Substitutions in an antibody Fv directed at NADH-quinone oxidoreductase subunit C

The starting design was an antibody Fv modelled against a helix and neighbouring strands of NADH-quinone oxidoreductase subunit C from Ignisphaera, possibly a single domain of that protein. All structures were computer models, and effects on binding were predicted by scoring them, not measured.

Target: MKPNRDVYIVEAKNIREIMKNLKNIYEDNLYLATIVGVDKIKENLFELNYFIHIVPLGKTIVIKTYIPRNEPKIDTILDIFPGSYEAEAEIYDLLGIEFIGNNYLRRGFFVPADVVSQNIYPLRKDAQV

Starting Fv: VH: QVQLQQSGPGLVKPSGTLSLTCAVSGASISGDYQWSWVRQSPGRGLEWIGGIFYGEPPTYSPSLKSRVTMSVDQPKNQFSLHLTSVTAADTAVYYCARLSKGLAYWGQGTLVTVSS VL: DIQLTQSPSSLSVSVGDRVTITCRASQAVINLLAWYQQKPGKAPKLLLYAASNLASGVPSRFSGSGSGTDFTLTISSLQPEDFATYYCQHYLTLPFFGGGTKVEIK

The predicted pose of the binder on its target:
């Protein structure tokens, strides 16, 4: 079965513009389904995949971007898609990617206190868990 | 009801700076729309220069980003284009526009000629 | 970046003809594609957005279709006022234009 998804690779610096353009076209007829982070340690990158469902098209698209692993920061989309809070918090807890402008992120949302106290990001390929 | 009115000089000397302003009426510049500049020369069709959402950094065409700046003046309900180090290749009609469901609103156009 | 290739670059047609113009994207896109009409000395006018939605005030003889990489603009019966240049534009990423298609009288 073919995936019912189109994938668009974009520059991380443009993530907010892209999300705002989508929201202007479809308004309330789309939603962020999730964000999936992947540690591409061999490429020294993190990969971020934003899954967006577009109701009038009956279609989920993937906005894919890459950020440097040694500078793991990207602008938040919380103010554009409020449902992104849990996904951004999960990725922060598990991979240590900062979502700039999301000042409500705190570690310990998805990981135990002892993992947080050891400064471990469990989904990193070099994590000691 | 939304109207975009352009202003700025139509003649710029080589190596100088092209400066244009777009005044917005019938809508607020702080609305969540991309405010854009587009140009057109006889040999190149329509060329997107850049866009800005209020409160965000601008996004520029890669071919121009080293020479272009855009800004918003919210109290005046205006946005502006500055293109530095101009040459004859920058001679074009310049348009401001608003991107939402496509570029539905356009300024009247300003022919800018780069000539000594 | 997504490049757009329009074809043909020009065509000669008669009033009443069915006209089809294509826009091909360098990679698959969603339906964030617009079509514009431009007459000499005028700003472009939005015809279609999101591939197939008519902009306000645009006659129903204009229609748009397409998916993936290939999009079309169709004029079902060309009118005298439809002689113009037509541009496509993709606006998911950087909103570049296609090269244009000039529709002129035969």
């Amino acid at each position: 079965m073919k995936p019912n998804r189109d994938v668009y690779i974009v520059e991380a610096k443009n993530i907010r513009e892209i999300m705002k353009n989508l929201k202007n076209i479809y308004e309330d007829n789309l939603y962020l389904a999730t964000i999936v982070g992947v540690d591409k340690i061999k490429e020294n990158l993190f990969e971020l995949n934003y899954f967006i469902h577009i109701v009038p098209l009956g279609k989920t698209i993937v906005i894919k971007t890459y950020i440097p692993r040694n500078e793991p920061k990207i602008d938040t989309i919380l103010d554009i898609f409020p449902g992104s809070y849990e996904a951004e918090a999960e990725i922060y807890d598990l991979l240590g990617i900062e979502f700039i402008g999301n000042n409500y992120l705190r570690r310990g949302f998805f990981v135990p206190a002892d993992v947080v106290s050891q400064n471990i990001y469990p989904l990193r390929k070099d994590a000691q868990v | 009801q939304v109207q975009l009115q352009q202003s700025g000089p139509g003649l710029v000397k080589p190596s100088g700076t092209l400066s244009l302003t777009c005044a917005v009426s019938g809508a607020s510049i702080s609305g969540d729309y991309q405010w854009s500049w587009v140009r057109q020369s006889p040999g190149r069709g329509l060329e997107w220069i850049g866009g800005i959402f209020y409160g965000e950094p601008p996004t520029y065409s890669p071919s121009l980003k080293s020479r272009v700046t855009m800004s918003v003046d919210q109290p005046k309900n205006q946005f502006s284009l500055h293109l530095t180090s101009v040459t004859a290749a920058d001679t074009a009609v310049y348009y401001c526009a608003r991107l939402s469901k496509g570029l539905a609103y356009w300024g009247q156009g300003t022919l800018v000629t780069v000539s000594s | 970046d997504i490049q757009l290739t329009q074809s043909p670059s020009s065509l000669s047609v008669s009033v009443g003809d069915r006209v089809t113009i294509t826009c091909r994207a360098s990679q698959a896109v969603i339906n964030l594609l617009a079509w514009y009409q431009q007459k000499p000395g005028k700003a472009p006018k939005l015809l279609l957005y999101a591939a197939s939605n008519l902009a306000s005030g645009v006659p129903s003889r204009f229609s748009g279709s397409g998916s993936g990489t290939d999009f079309t603009l169709t004029i079902s019966s060309l009118q005298p006022e439809d002689f113009a240049t037509y541009y496509c534009q993709h606006y998911l990423t950087l909103p570049f234009f296609g090269g244009g298609t000039k529709v002129e009288i035969k």

Heavy- and light-chain residues carry the prefixes H: and L:, while target residues have none. Numbering runs sequentially along each chain rather than following an antibody scheme.

The heavy chain made mainly polar contacts. H:Asp32 formed a salt bridge with Lys20, H:Glu56 with Arg16 and Lys20, and H:Lys101 with Glu27. H:Gln34 and H:Thr59 hydrogen-bonded to Glu17, and H:Phe53 lay against Glu17 and Lys20. On the light chain, L:Ile30, L:Leu32, L:Tyr91 and L:Leu92 covered a hydrophobic patch comprising Tyr8, Leu22, Ile25, Tyr26 and Ile61. Each round was made from, and compared with, the best design so far, called the template.

Round 1. H:p.Phe53Tyr + H:p.Lys101Ser was predicted to weaken binding. In CDR-H2, the tyrosine kept the ring's packing and added hydrogen bonds to Asn21 and Asn24. In CDR-H3, serine gave up the Glu27 salt bridge and the contact with Ile25, which probably outweighed those additions.

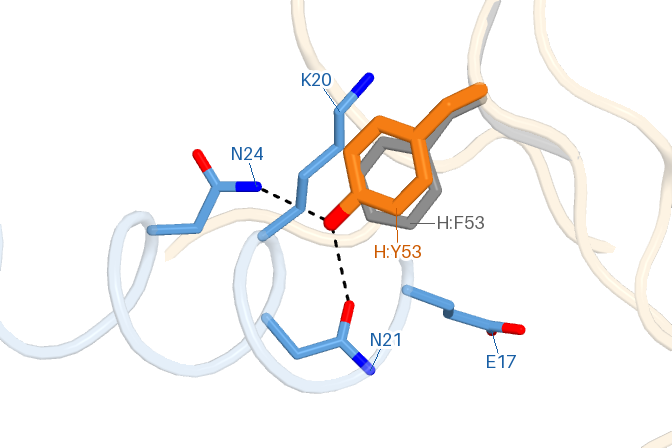
H:p.Phe53Tyr near Glu17, Lys20, Asn21 and Asn24, with the old side chain gray, the new one orange and target residues blue. Only one of the repeated predictions is pictured each time, with dashes for its possible hydrogen bonds; only those that persist from model to model count as bonds in the text.

Round 2. H:p.Asp32Ala + H:p.Gly102Asn brought a large predicted loss, with no reliable placement of the Fv. Alanine removed the CDR-H1 charge that had paired with Lys20. H:Gly102 had made no stable contact, but replacing a glycine can strain a loop, so either substitution could have been responsible.

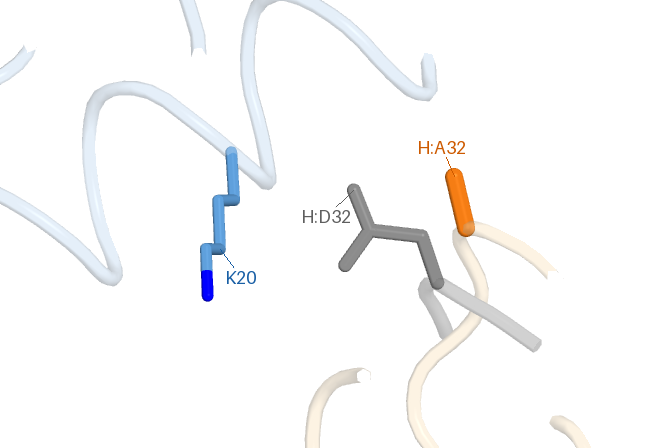
H:p.Asp32Ala beside Lys20.

Round 3. H:p.Glu56Asp + L:p.Ala50Val was superior by the score and became the template. The shorter acid still bridged Arg16 and Lys20, and valine in CDR-L2, like alanine, only grazed Ile25. These unchanged contacts did not explain the gain, although elsewhere H:Thr59 reached Asn14, and L:Gln27 engaged Tyr8 and the Val7 backbone.

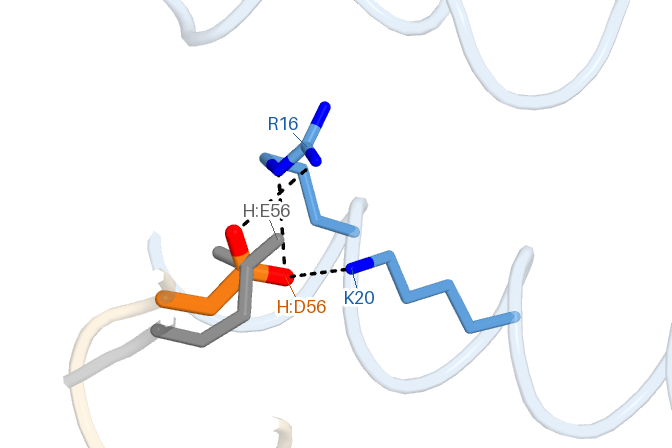
H:p.Glu56Asp with Arg16 and Lys20.

Round 4. H:p.Gln34Tyr + H:p.Leu99Tyr + L:p.Ala28Leu + L:p.Leu92Val was predicted to weaken binding greatly, and the model found no dependable pose. H:Gln34 had bonded to Glu17, H:Leu99 had brushed Asn21, and both light-chain residues had contacted Tyr8. The bulkier replacements may have crowded the interface, but none was isolated.

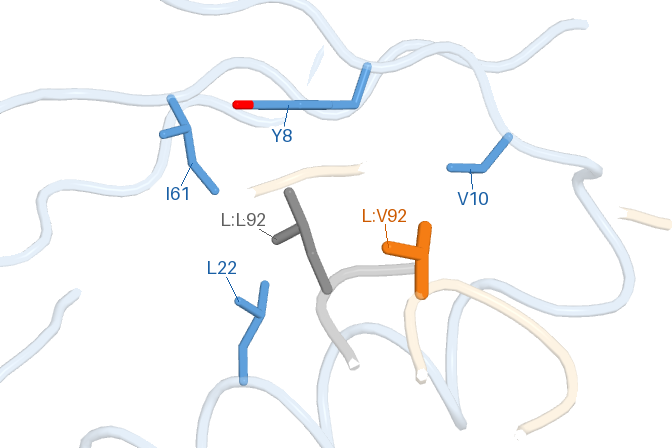
L:p.Leu92Val among Tyr8, Val10, Leu22 and Ile61.

Round 5. With H:p.Phe53Leu + H:p.Thr59Leu, the predicted loss was large and the docking uncertain. The ring had covered Glu17, Lys20 and Asn21, and the threonine had rested on Asn14 and Glu17. Leucine offers neither a flat face nor a hydroxyl, and probably suited this polar surface poorly.

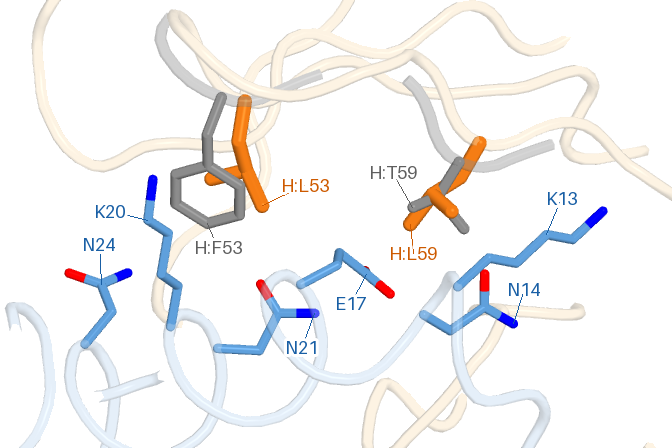
H:p.Phe53Leu + H:p.Thr59Leu along Lys13, Asn14, Glu17, Lys20, Asn21 and Asn24.

Round 6. H:p.Tyr33Asn + H:p.Phe53Tyr gave a predicted gain and was carried forward. H:Asn33 remained at the fringe of Asn24, as its predecessor had. H:Tyr53 preserved the packing on Glu17 and Lys20 while hydrogen-bonding to the side chain and backbone of Asn21. Its hydroxyl was a plausible contributor, this time with H:Lys101 intact.

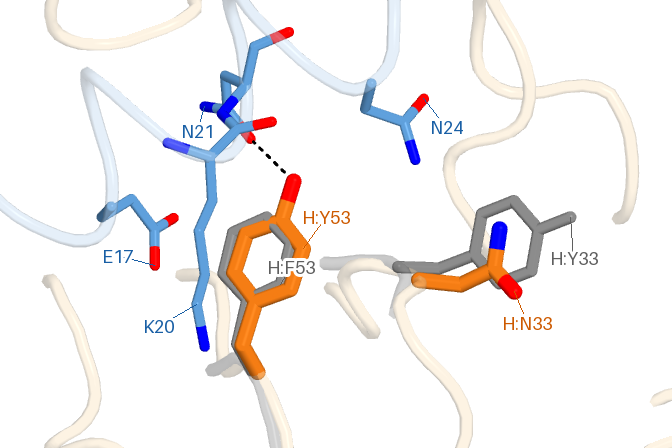
H:p.Tyr33Asn + H:p.Phe53Tyr near Glu17, Lys20, Asn21 and Asn24.

Round 7. H:p.Gln34Asn + L:p.Thr93Gly was inferior by the score. In this model, the shorter CDR-H1 amide lost its hydrogen bonds to Glu17 and Asn21, while position 93 of CDR-L3 stayed peripheral. Light-chain contacts with Tyr8 increased, but apparently did not offset looser CDR-H2 packing on Arg16 and Glu17.

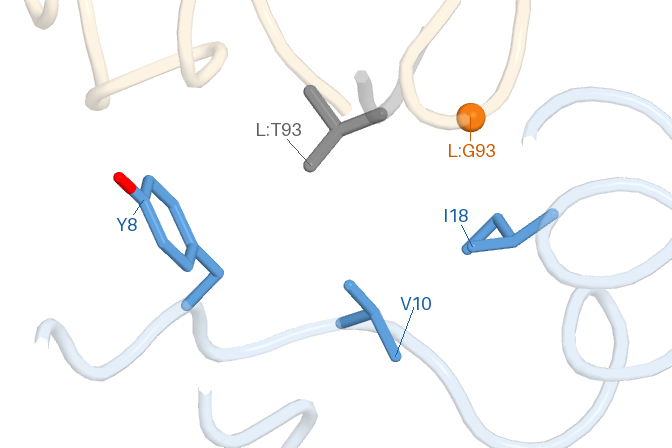
L:p.Thr93Gly near Tyr8, Val10 and Ile18.

Round 8. H:p.Tyr53Phe + H:p.Asp56Glu, restoring the starting residues at both sites, was predicted to weaken binding sharply. Phenylalanine still touched Asn21 but could not hydrogen-bond to it, and L:Ile30 slipped off Tyr26. Since glutamate retained the salt bridges, the missing hydroxyl was the more visible defect, though not an isolated one.

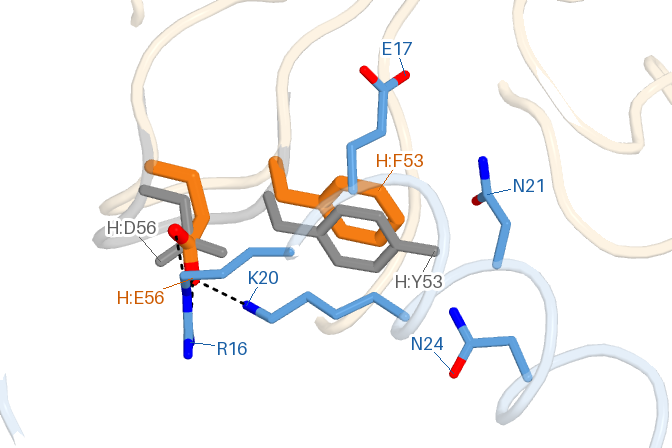
H:p.Tyr53Phe + H:p.Asp56Glu with Arg16, Glu17, Lys20, Asn21 and Asn24.

Round 9. H:p.Gly51Lys + H:p.Tyr53Leu + H:p.Leu99Tyr + L:p.Val50Leu was far inferior by the score. The pose shifted. H:Lys51 reached Glu17 and Asn21, L:Leu50 met Ile25 as well as Tyr26, and H:Tyr99 stayed marginal. However, H:Leu53 held no lasting contact, H:Gln34 released Glu17 and H:Asp56 released Arg16. The new salt bridge seemed to come at the expense of an established network.

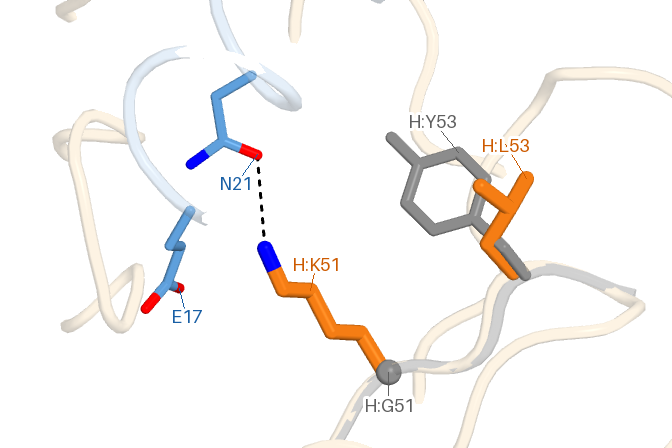
H:p.Gly51Lys + H:p.Tyr53Leu near Glu17 and Asn21, with the old binder superposed on the new pose.

Round 10. H:p.Leu99Phe + L:p.Asn31Leu produced a predicted loss. Both positions went from glancing contact to real packing, H:Phe99 on Asn21, Asn24 and Ile25, and L:Leu31 on Leu57. Apart from L:Ile30 leaving Tyr26, the contacts offered little explanation.

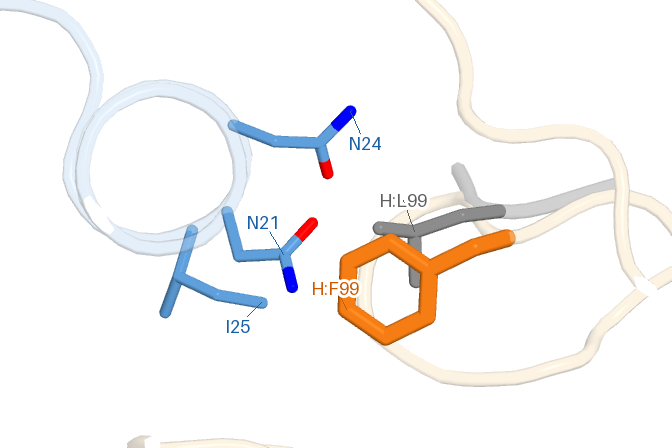
H:p.Leu99Phe against Asn21, Asn24 and Ile25.

Round 11. H:p.Gln34Asn + L:p.Ile30Phe + L:p.Val50Ala + L:p.Thr93Gly was predicted to strengthen binding and supplied the next template. In CDR-L1, L:Phe30 kept isoleucine's contacts with Ile54, Leu57 and Ile61 and exchanged Tyr26 for Tyr8 and Leu22. L:Ala50 withdrew from Tyr26, L:Gly93 stayed peripheral, H:Asn34 bonded to Glu17, and the CDR-H3 backbone engaged Asn24. The substitutions at H:34 and L:93 had scored poorly by themselves in round 7, which pointed to the ring filling the hydrophobic patch, possibly helped by the smaller L:Ala50.

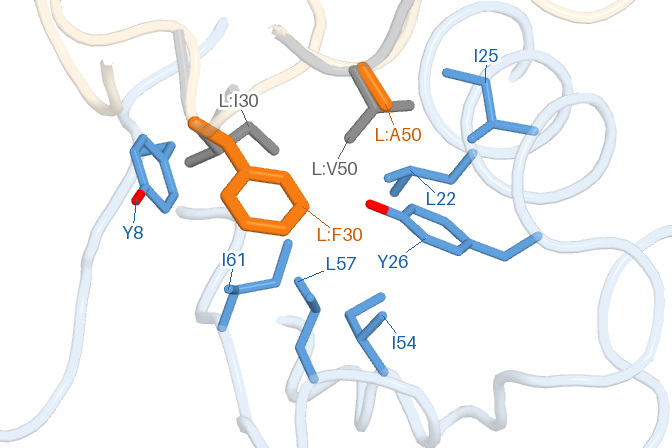
L:p.Ile30Phe + L:p.Val50Ala among Tyr8, Leu22, Ile25, Tyr26, Ile54, Leu57 and Ile61, with the old binder superposed on the new pose.

Round 12. H:p.Asp56Glu + L:p.Phe30Ile scored as inferior to the template. Isoleucine retained Tyr8 and Ile61 but lost Leu22, Ile54 and Leu57. Glutamate kept its salt bridges but approached the like-charged Asp79. Reduced hydrophobic coverage and charge repulsion could each have contributed.

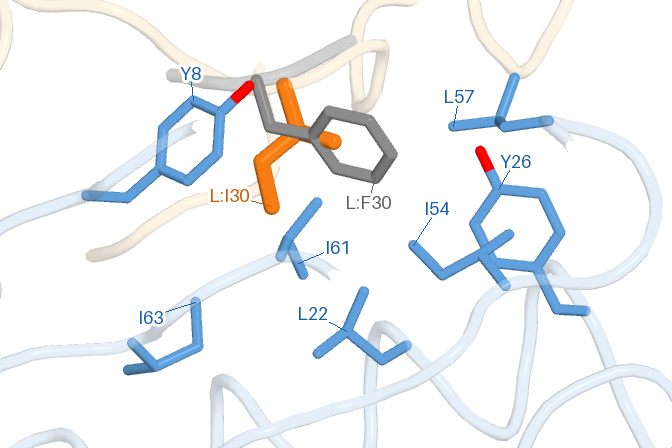
L:p.Phe30Ile among Tyr8, Leu22, Tyr26, Ile54, Leu57, Ile61 and Ile63.

Round 13. H:p.Tyr53Met + L:p.Tyr49Trp was predicted to weaken binding. The framework tryptophan settled more fully on Ile25, but methionine kept only Lys20, abandoning the Glu17 packing and the Asn21 hydrogen bonds. The result was consistent with a preference for tyrosine at H:53.

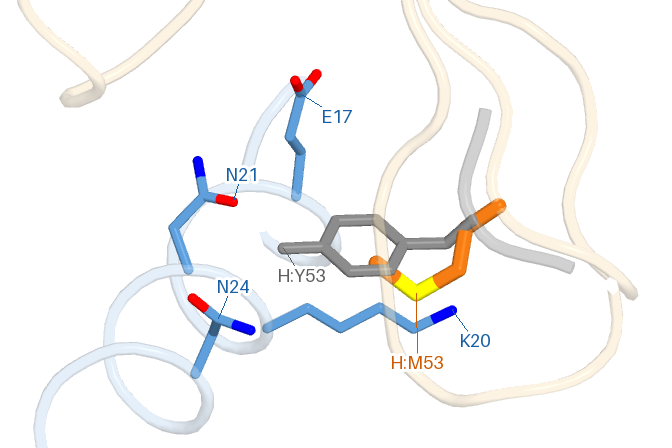
H:p.Tyr53Met near Glu17, Lys20, Asn21 and Asn24.

Round 14. For H:p.Asp32Ser + L:p.Gly93Asp, the prediction was a loss. Serine preserved the backbone hydrogen bond to Asn24, and aspartate added bonds to Asn14 and the Glu11 backbone. Meanwhile H:Leu99 and H:Lys101 lost their bonds to Asn24, perhaps a greater cost than the new contacts repaid.

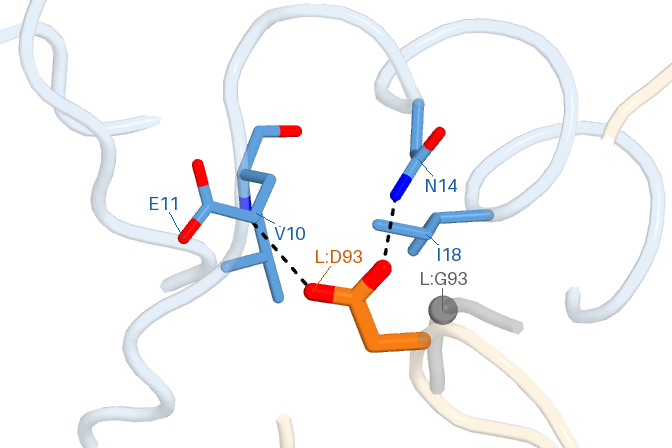
L:p.Gly93Asp near Val10, Glu11, Asn14 and Ile18.

Round 15. H:p.Tyr54Gln + H:p.Lys101Ser was inferior by the score. H:Gln54, like the tyrosine, merely skimmed Lys20. H:Ser101 still touched Ile25 but lost Glu27 and Asn24, and H:Thr59 parted from Glu17. As in round 1, the missing salt bridge was a likely cause.

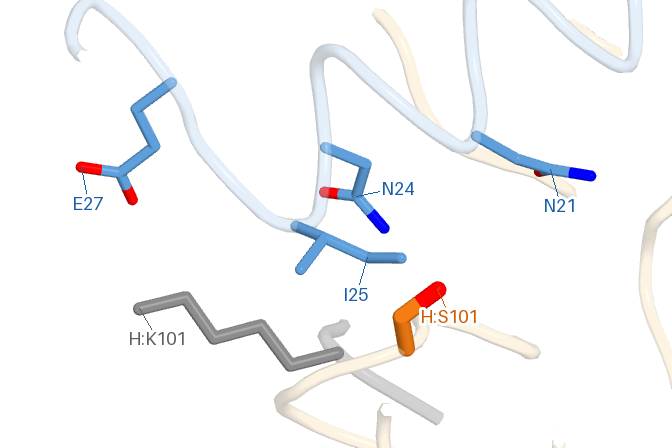
H:p.Lys101Ser with Asn21, Asn24, Ile25 and Glu27.

Round 16. L:p.Leu32Tyr + L:p.Leu94Phe led to a predicted loss. L:Tyr32 extended beyond Leu22 to Asn21 and Ile25 and bonded to the Ile18 backbone, while L:Phe94 stayed at the edge of Asn14. CDR-H3 again let go of Asn24, suggesting that the added bulk disturbed the neighbouring loop.

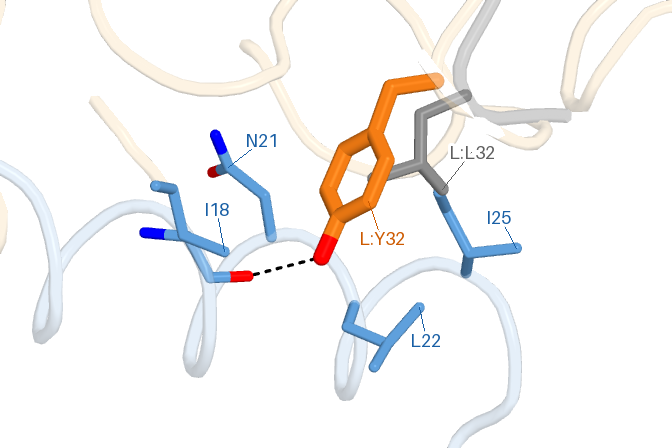
L:p.Leu32Tyr among Ile18, Asn21, Leu22 and Ile25.

Round 17. H:p.Lys101Asn + L:p.Phe30Glu was predicted to weaken binding severely, leaving no trustworthy pose. Asparagine removed the charge facing Glu27, and glutamate put a charge where the ring had lain among hydrophobic side chains, a setting in which shedding its water would be costly.

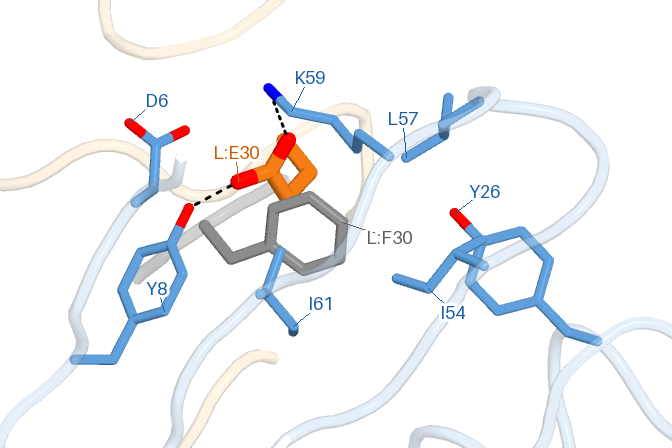
L:p.Phe30Glu amid Asp6, Tyr8, Tyr26, Ile54, Leu57, Lys59 and Ile61.

The round 11 design was the best overall, far superior to the start by the score and with a confidently modelled interface. It carried H:p.Tyr33Asn + H:p.Gln34Asn + H:p.Phe53Tyr + H:p.Glu56Asp + L:p.Ile30Phe + L:p.Thr93Gly, with L:50 back at alanine.

Final Fv: VH: QVQLQQSGPGLVKPSGTLSLTCAVSGASISGDNNWSWVRQSPGRGLEWIGGIYYGDPPTYSPSLKSRVTMSVDQPKNQFSLHLTSVTAADTAVYYCARLSKGLAYWGQGTLVTVSS VL: DIQLTQSPSSLSVSVGDRVTITCRASQAVFNLLAWYQQKPGKAPKLLLYAASNLASGVPSRFSGSGSGTDFTLTISSLQPEDFATYYCQHYLGLPFFGGGTKVEIK

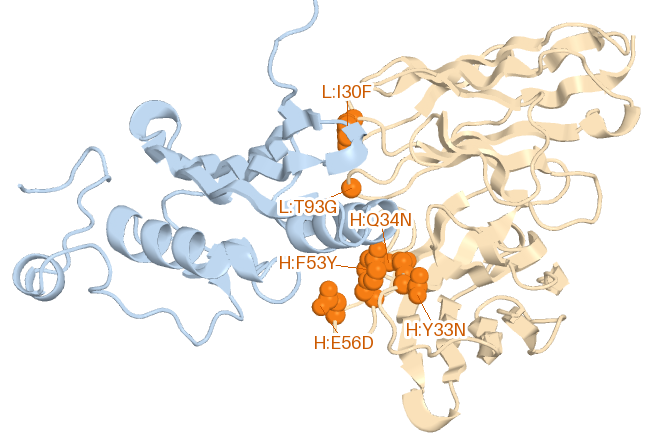
The final complex, with the target pale blue, the binder pale orange and side chains that differ from the start as orange spheres.

The predictions favored a binder with a hydrophobic side and a polar side, although substitutions were always tested in combination. On the hydrophobic side, they favored an aromatic ring at L:30 spanning Tyr8, Leu22, Ile54, Leu57 and Ile61, supported by leucines at L:32 and L:92. On the polar side, they favored tyrosine at H:53 to cover Glu17 and Lys20 and bond to Asn21, a short acid at H:56 for Arg16 and Lys20, and lysine at H:101 for Glu27. The best model also used hydrogen-bonding side chains at H:34 and H:59 for Glu17, and the backbones of H:Asp32, H:Leu99 and H:Lys101 for Asn24. The predictions disfavored designs with a nonaromatic residue at H:53, an uncharged one at H:101, an aromatic one at H:99 or an acid at L:30, as well as those that gained new contacts while loosening the hold on Glu17 or Asn24.